# An antibody Fv against the thiosulfate sulfurtransferase RDL1

The surface we are looking at belongs to RDL1, a mitochondrial thiosulfate sulfurtransferase from Hanseniaspora. The binder covered a helix bearing both charged and small nonpolar side chains, the loop leading into it, and neighboring patches, one of them near the N-terminus.

Target sequence: MGSNPSSLKLHDFNSVNTIIASPDYPKNITLVDVREFSELQKSGKIPGAINVPFNSQPSAFKYDQATWEESFANVPKPALDQELVFYCAAGRRAKAAADVAAEAGYENLGVYTGSFTDWQNNKGKTEAV

Starting Fv: VH: EVQLLESGGDLIQPGGSLRLSCAASGVTISKNYFSWVRQAPGKGLEWVSIIYILGLIDYADSVKGRFTISRDNSKNTLYLQMHSLRAEDTAVYYCARLGLLLYLDVWGKGTTVTVSS VL: DIVMTQSPSFLSASVGDRVTITCRASQGIDDDLAWYQQKPGKAPKLLIQAGNKLASGVPSRFSGSGSGTEFTLTISSLQPEDFATYYCQQSYSTSWTFGQGTKVEIK

Modelled complex:
């Protein structure tokens, strides 16, 4: 249902772990890993996350469809009404990426503030890339 | 041209409170990232706080619980509210904007806070 | 916290010299590193972002290199206006830290 578009959900390990365990995941919520691909190669990612690197592609969620497809050939651009949850290594890039997505018109945004460091500290399941 | 002008620095006793202001021109506070960075006399730089566009905030551990970063969009002004000040908070306080990749690309001139009994 | 260690803390050089300053991170930070220049009595100025990307308006004699834990700032031909203190800074974590600084004096 339509919620306050300026609302930002904050996630922790338990809420993200619940998201990935849901039978509706990843269709209902898109986890967005905004680390650079080389970081994912070293550590893996949260299962089912898409990779949209912030440092190399900081404006990605503002791209038009053609630019997105050229930049991310194997990742469909999320629809504006898709719920997105951003994470990175420690939370900084994820917060900034959520800001960019909000500016682009995405209304259902969340941030996993502890990000991948917290995920690893809690021994969360990882997916190799 | 983006310009940042800090004010509100003063001499204050330990335990006191002070609010710093950073007036911005050539940039919209609510659409940019801003940070406070401080430098104690004769020392290096220490990051203090950042406010993100959606209003999320990070603080350095040394100031968490005592300092509050905020902004007034109608005045295009960033603030740092400081409470429970200590001698080690003595520094020049800089306001800075962060560019898209979150590097401190525009700095104010600084305002001096001295905490001394 | 990620500790950033610069070396040397001080250096003296002549105009025209090549100057190299190093910055070591206590853990890997990818390329999330910046270099700042600060002249006496002035605010810092961004020189290098993302480890090796020159900031707008910065002379091409400045360059950055490195990734992971080891980074360098190079001034290819030192000029009189390059007398300053140089700081590295990591932005990888949410607790941003600066190196202790390197003061460059012109002989």
């Amino acid at each position: 249902m339509g919620s306050n578009p300026s609302s930002l959900k904050l996630h922790d390990f338990n809420s993200v772990n619940t998201i990935i365990a849901s039978p509706d995941y990843p269709k209902n919520i898109t986890l967005v890993d905004v680390r650079e691909f080389s970081e994912l190669q070293k550590s893996g990612k949260i299962p089912g996350a898409i990779n949209v690197p912030f440092n190399s592609q900081p404006s990605a969620f503002k791209y038009d469809q053609a630019t997105w497809e050229e930049s991310f050939a194997n990742v469909p651009k999320p629809a504006l009404d898709q719920e997105l949850v951003f994470y990175c290594a420690a939370g900084r890039r994820a917060k900034a990426a959520a800001d960019v997505a909000a500016e682009a018109g995405y209304e259902n945004l969340g941030v996993y503030t502890g990000s991948f460091t917290d995920w690893q500290n809690n021994k969360g399941k990882t997916e190799a890339v | 041209e983006v310009q940042l002008l800090e004010s509100g620095g003063d001499l204050i006793q330990p335990g006191g409170s002070l609010r710093l202001s950073c007036a911005a021109s050539g940039v919209t506070i609510s659409k940019n990232y801003f940070s406070w960075v401080r430098q104690a006399p004769g020392k290096g730089l220490e990051w203090v706080s950042i406010i993100y566009i959606l209003g999320l905030i990070d603080y350095a551990d040394s100031v968490k619980g005592r300092f509050t970063i905020s902004r007034d969009n109608s005045k295009n002004t960033l603030y740092l509210q400081m409470h429970s000040l200590r001698a080690e908070d003595t520094a020049v306080y800089y306001c800075a904007r962060l560019g898209l990749l979150l590097y401190l690309d525009v700095w104010g001139k600084g305002t001096t806070v001295t905490v001394s009994s | 916290d990620i500790v950033m260690t610069q070396s040397p803390s001080f250096l003296s050089a002549s105009v025209g010299d090549r100057v190299t300053i190093t910055c070591r991170a206590s853990q890997g930070i990818d390329d999330d590193l910046a270099w700042y220049q600060q002249k006496p009595g002035k605010a810092p100025k961004l020189l290098i972002q993302a480890g090796n990307k020159l900031a707008s308006g910065v002379p091409s004699r400045f360059s950055g290199s490195g990734s992971g834990t080891e980074f360098t700032l190079t001034i290819s031909s030192l000029q009189p206006e390059d007398f300053a203190t140089y700081y590295c800074q990591q932005s990888y974590s949410t607790s941003w830290t600066f190196g202790q600084g390197t003061k460059v004096e012109i002989k």

The heavy chain lay along the helix around K95 and D99, while the light chain sat by R92 and reached toward E39. Binder residues carry H: or L: for their chain, target residues have no prefix, and numbering runs sequentially along each chain. Every structure and every verdict on binding here came from computation, with nothing measured. Each candidate was built on, and compared with, the best design so far, which we will call the parent.

## 1. H:Y52M

We began in CDR-H2, where H:Y52 rested against K95 and was replaced by methionine. The result was a large predicted loss. Methionine still touched K95 and added A96, but its neighbors H:L54 and H:L56 let go of A98 and L10, and the salt bridge to R92 passed from L:D32 to H:D58. A flexible chain probably could not brace the loop as the ring had.

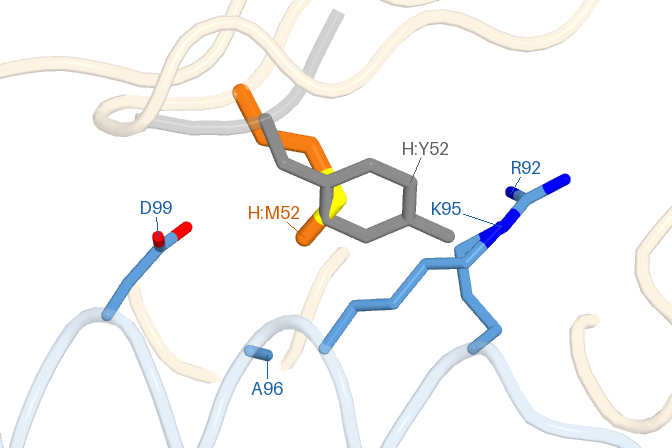
H:Y52M beside R92, K95, A96 and D99, with the old side chain in gray, the new one in orange and target residues in blue. Each close-up shows one of several predicted models, with close polar atoms joined by dashes; a bond that most other predictions lack is treated as absent in the text.

## 2. H:Y52S

The same tyrosine on K95 next became serine. The calculation strongly disfavored this candidate and could not place it reliably on the target, leaving no contacts to interpret. Together with methionine, this suggested a need for the broad aromatic ring.

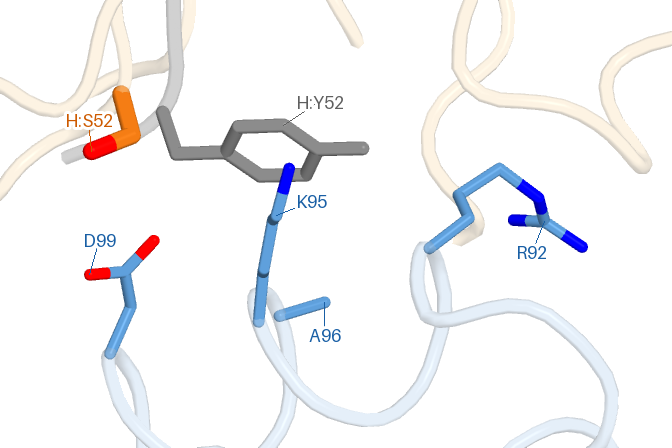
H:Y52S with R92, K95, A96 and D99.

## 3. L:D30Y+L:T94N

In CDR-L1, L:D30 lay against the like-charged E39; in CDR-L3, L:T94 touched A90, G91 and R92. Substituting both gave a predicted gain, and this candidate became the parent. Tyrosine kept the E39 contact without the charge, while asparagine hydrogen-bonded to the backbone of A90 and R92. Relieved repulsion and better hydrogen bonding were both plausible causes, but neither substitution was tested alone.

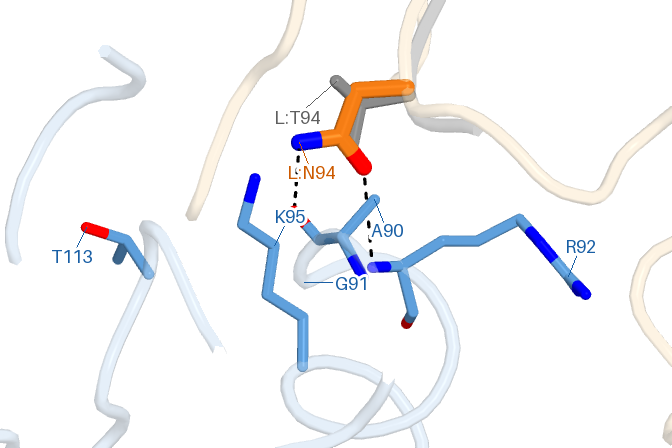
L:T94N and the target loop around A90, G91 and R92.

## 4. H:G55R

H:G55, in CDR-H2, had no lasting contact with the target. With arginine there, the modelled interface deteriorated. The new side chain found no steady partner either, and the contacts gained elsewhere, including H:L102 on F54, did not explain the loss. Perhaps the turn needed the backbone freedom of glycine.

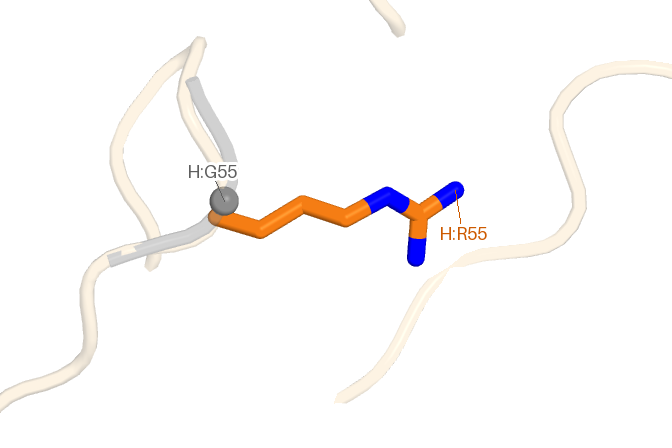
H:G55R, with no target residue near enough to draw.

## 5. H:L56G

Next door, H:L56 nestled against L8, L10 and K95. Reduced to glycine, it gave a candidate predicted to bind much more weakly. The position no longer held the target, and H:L54 lost A98. New polar contacts from the light chain apparently could not make up for uncovering this hydrophobic patch.

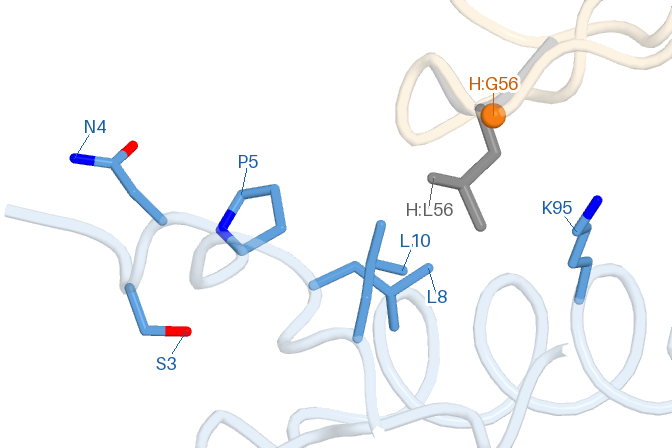
H:L56G near L8, L10 and K95.

## 6. L:S91D

In CDR-L3, L:S91 lay against R92 and hydrogen-bonded to it through the backbone. Aspartate left predicted binding about where it was, so the parent stayed. The existing contacts survived, a salt bridge to R92 appeared, and L:D32 paired with R93. The cost of stripping water from the charges may have cancelled their attraction.

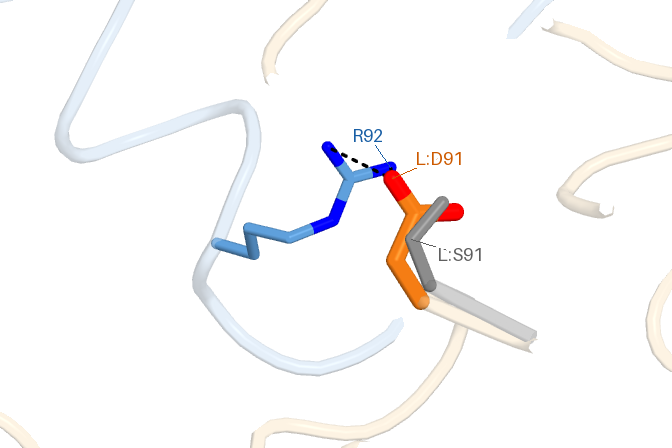
L:S91D beside R92.

## 7. H:L102V

Over in CDR-H3, H:L102 leaned on R92 and A96. Shortening it to valine brought a predicted loss. Valine touched F54 instead and gave up both helix contacts, so leucine's extra reach seemed to matter.

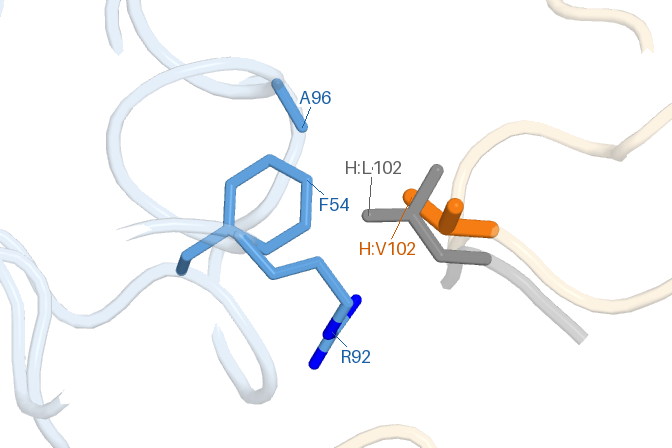
H:L102V among F54, R92 and A96.

## 8. L:S91I

We returned to L:S91, with its packing and backbone hydrogen bond to R92, and this time it became isoleucine. The calculation favored the substitution, which was carried forward. The contacts with R92 stayed the same in kind, while H:L101 picked up F54. A subtle adjustment of the neighboring loops was possible, but the contacts offered no clear explanation.

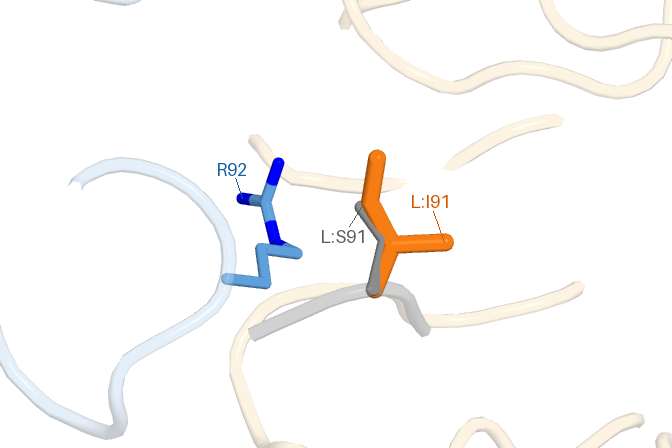
L:S91I next to R92.

## 9. H:I53Y+L:D32L

H:I53, in CDR-H2, touched D99 and bonded to it through its backbone. L:D32, in CDR-L1, hydrogen-bonded to N55 and formed a salt bridge with R92. With both replaced, the modelled interface deteriorated sharply.

Tyrosine kept D99 and reached E103, but leucine traded the aspartate's polar bonds for packing on R93. R92 left L:I91 and met H:W47, H:Y52 and H:D58. Losing the acid that positioned this arginine was a plausible cause, though the tyrosine could not be cleared.

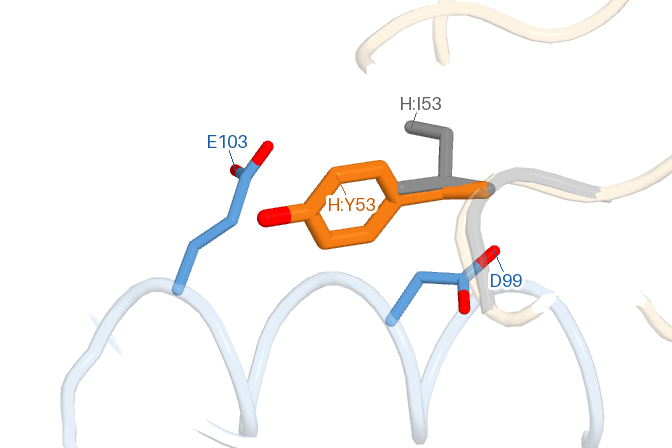
H:I53Y with D99 and E103.

## 10. H:L101W

H:L101, in CDR-H3, covered F54, N55 and P58. Tryptophan in its place was strongly disfavored by the calculation. It kept N55 and P58 and even hydrogen-bonded to the N55 backbone, but F54 slipped away and H:Y33 lost a hydrogen bond to D99. The large ring probably disturbed how the heavy chain sat.

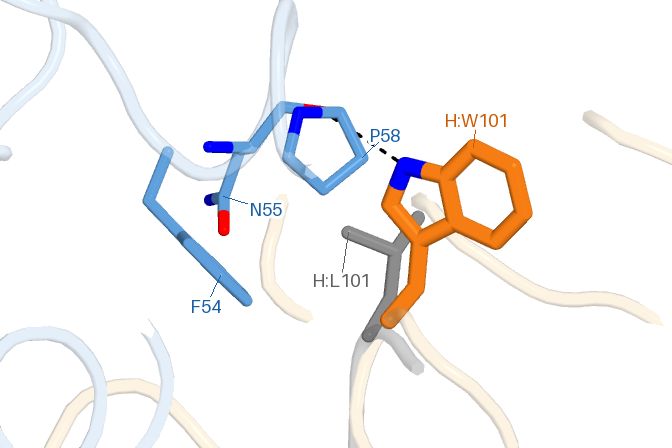
H:L101W against F54, N55 and P58.

## 11. H:I53N+H:L54K

These CDR-H2 neighbors both held D99 through packing and backbone hydrogen bonds, and H:L54 also touched L8, A98 and A102. Making both polar produced a large predicted loss. The bonds to D99 survived, and asparagine added one to E103. However, lysine lost L8 and A98, H:L56 lost L10, and H:L101 lost F54. A charge likely suited the hydrophobic patch poorly, although the substitutions could not be judged separately.

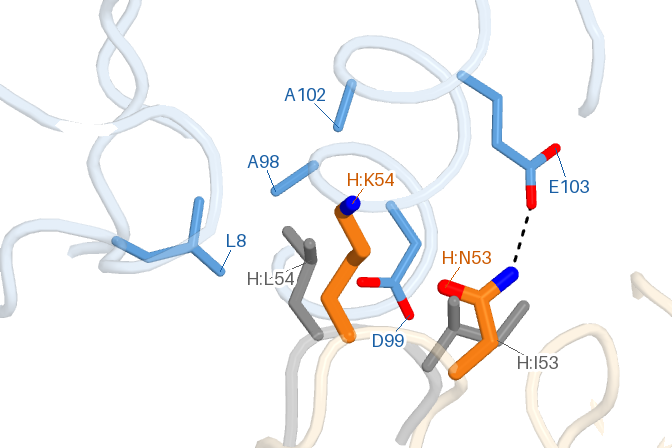
H:I53N+H:L54K with L8, A98, D99, A102 and E103.

## 12. L:Y92I

Back in CDR-L3, the ring of L:Y92 lay on A89. The isoleucine candidate was predicted to bind more weakly. It left A89 and only grazed A90, R92 and R93, suggesting that a short, branched side chain could not cover the loop as tyrosine had.

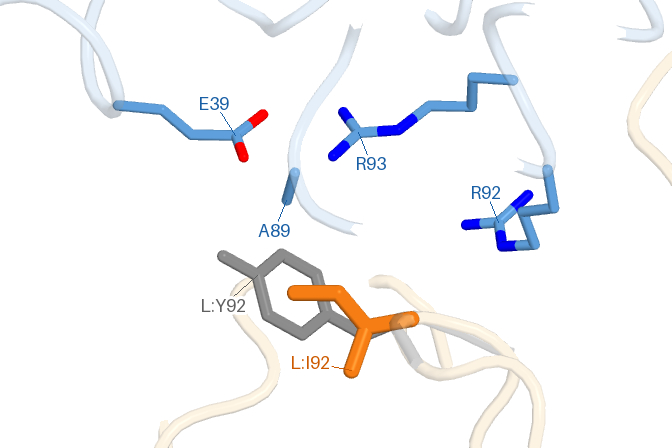
L:Y92I near E39, A89, R92 and R93.

## 13. H:Y33W

In the parent, H:Y33 of CDR-H1 touched A96 and D99 and hydrogen-bonded to the latter. With tryptophan, the modelled interface improved, giving us a new parent. The indole preserved those contacts and extended to V100. H:Y52 gained A96, and F54 passed from H:L101 to H:L102. Tryptophan probably covered more of the helix's nonpolar face while still offering a hydrogen-bond donor to the acid.

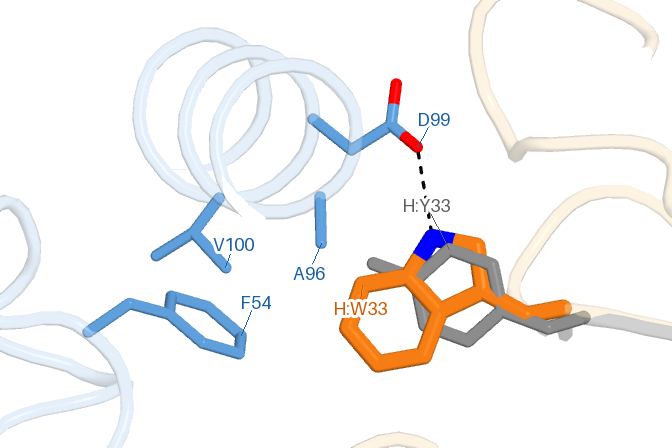
H:Y33W with F54, A96, D99 and V100.

## 14. H:L102W

H:L102 now sat among F54, R92 and A96. Enlarging it to tryptophan was disfavored by the calculation. It kept those partners, but H:L101 came off N55 and P58, and H:Y52 came off A96. Valine had seemed too short here, and tryptophan seemed to crowd its neighbors.

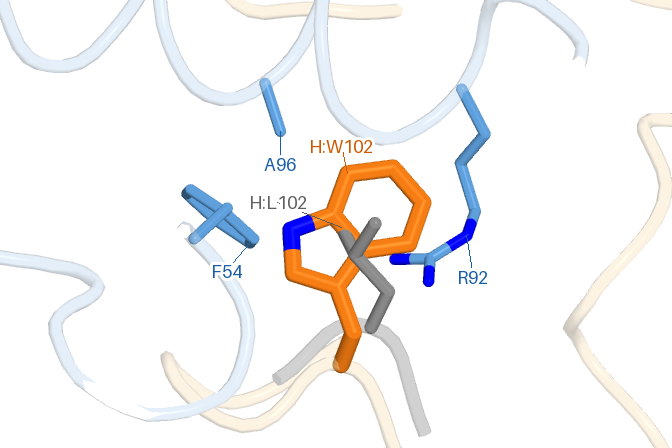
H:L102W among F54, R92 and A96.

## 15. H:L54M

H:L54 touched L8, D99 and A102, with its backbone bonded to D99. Methionine made no appreciable difference to predicted binding, and leucine was retained. The longer chain kept everything and also reached A98 and L109. Either hydrophobic residue apparently filled the site adequately.

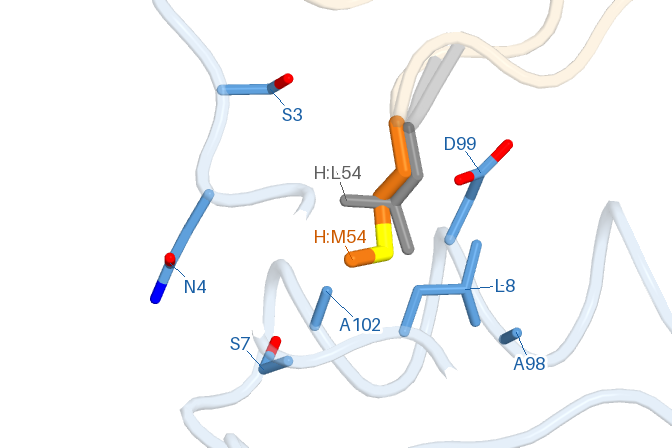
H:L54M near L8, A98, D99 and A102.

## 16. L:I91G

L:I91 packed against R92 and maintained the backbone hydrogen bond. Removing its side chain was a draw in the calculation, so isoleucine stayed. Glycine lost the packing but kept the bond, while L:D32 switched from R92 to R93, which H:L102 also touched. This argued against crediting isoleucine's earlier gain to simple bulk; the backbone bond was the constant across all variants.

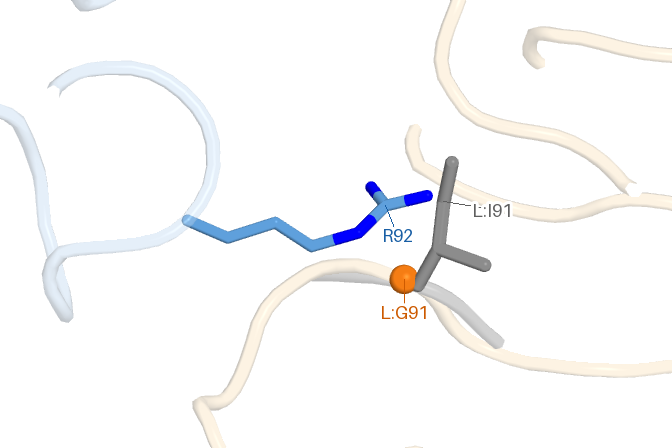
L:I91G beside R92.

## 17. L:Y30M

L:Y30 rested on E39 and was exchanged for methionine. Predicted binding held roughly steady, and the parent was unchanged. Methionine also touched E39, although L:Y92 lost A89. An aromatic ring thus seemed unnecessary here, with either uncharged side chain serving.

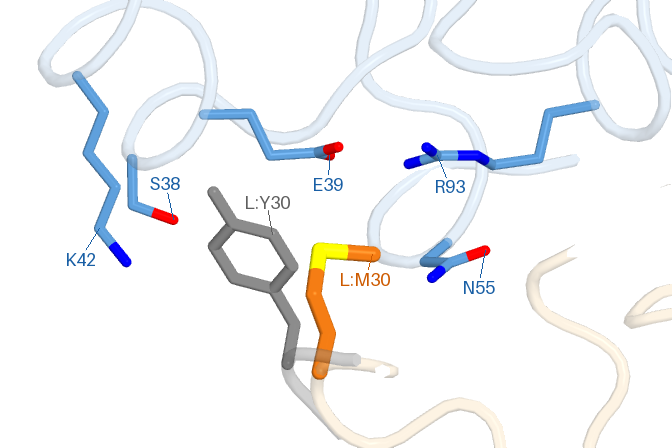
L:Y30M near S38, E39, K42, N55 and R93.

## What the predictions favored

The best design was candidate 13, carrying H:Y33W+L:D30Y+L:S91I+L:T94N. It was predicted to bind far more tightly than the start, with a confidently modelled interface.

Final Fv: VH: EVQLLESGGDLIQPGGSLRLSCAASGVTISKNWFSWVRQAPGKGLEWVSIIYILGLIDYADSVKGRFTISRDNSKNTLYLQMHSLRAEDTAVYYCARLGLLLYLDVWGKGTTVTVSS VL: DIVMTQSPSFLSASVGDRVTITCRASQGIYDDLAWYQQKPGKAPKLLIQAGNKLASGVPSRFSGSGSGTEFTLTISSLQPEDFATYYCQQIYSNSWTFGQGTKVEIK

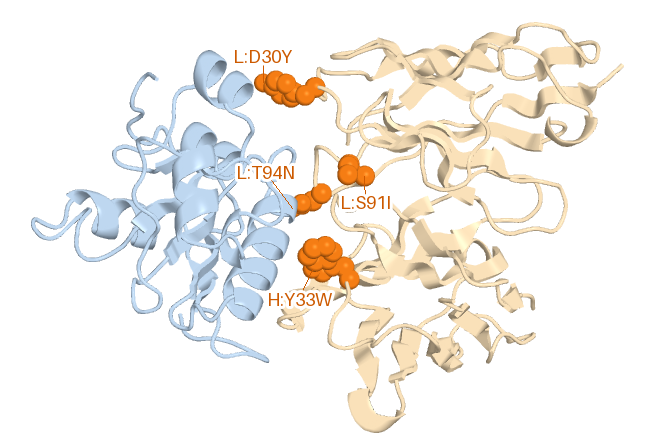
The final complex, with the target in pale blue, the binder in pale orange and the side chains that differ from the start as orange spheres.

Along the helix, the predictions favored aromatic cover: H:W33 over A96, D99 and V100, and H:Y52 on K95, which also paired with H:D58. The patch around L8, L10 and A102 suited hydrophobic residues, with leucine or methionine at H:54 and leucine at H:56, separated by glycine. Near F54, N55 and P58, leucine was preferred at both H:101 and H:102.

On the light-chain side, the favored design held R92 with L:D32, L:W96 and the backbone of L:91, whose side chain followed no simple rule. It laid L:Y92 on A89, offered L:N94 to the target loop's backbone, and put an uncharged residue opposite E39, those last two features having arrived together.

The calculations advised against shrinking side chains that covered nonpolar surface, giving up the rings at H:52 or L:92, and forcing tryptophan into those CDR-H3 positions. More tentatively, they warned against a charge at H:54, an acid facing E39, or the removal of L:D32. Extra salt bridges and hydrogen bonds did not reliably help; what this target favored in the models was well-fitted packing that left the neighboring contacts largely intact.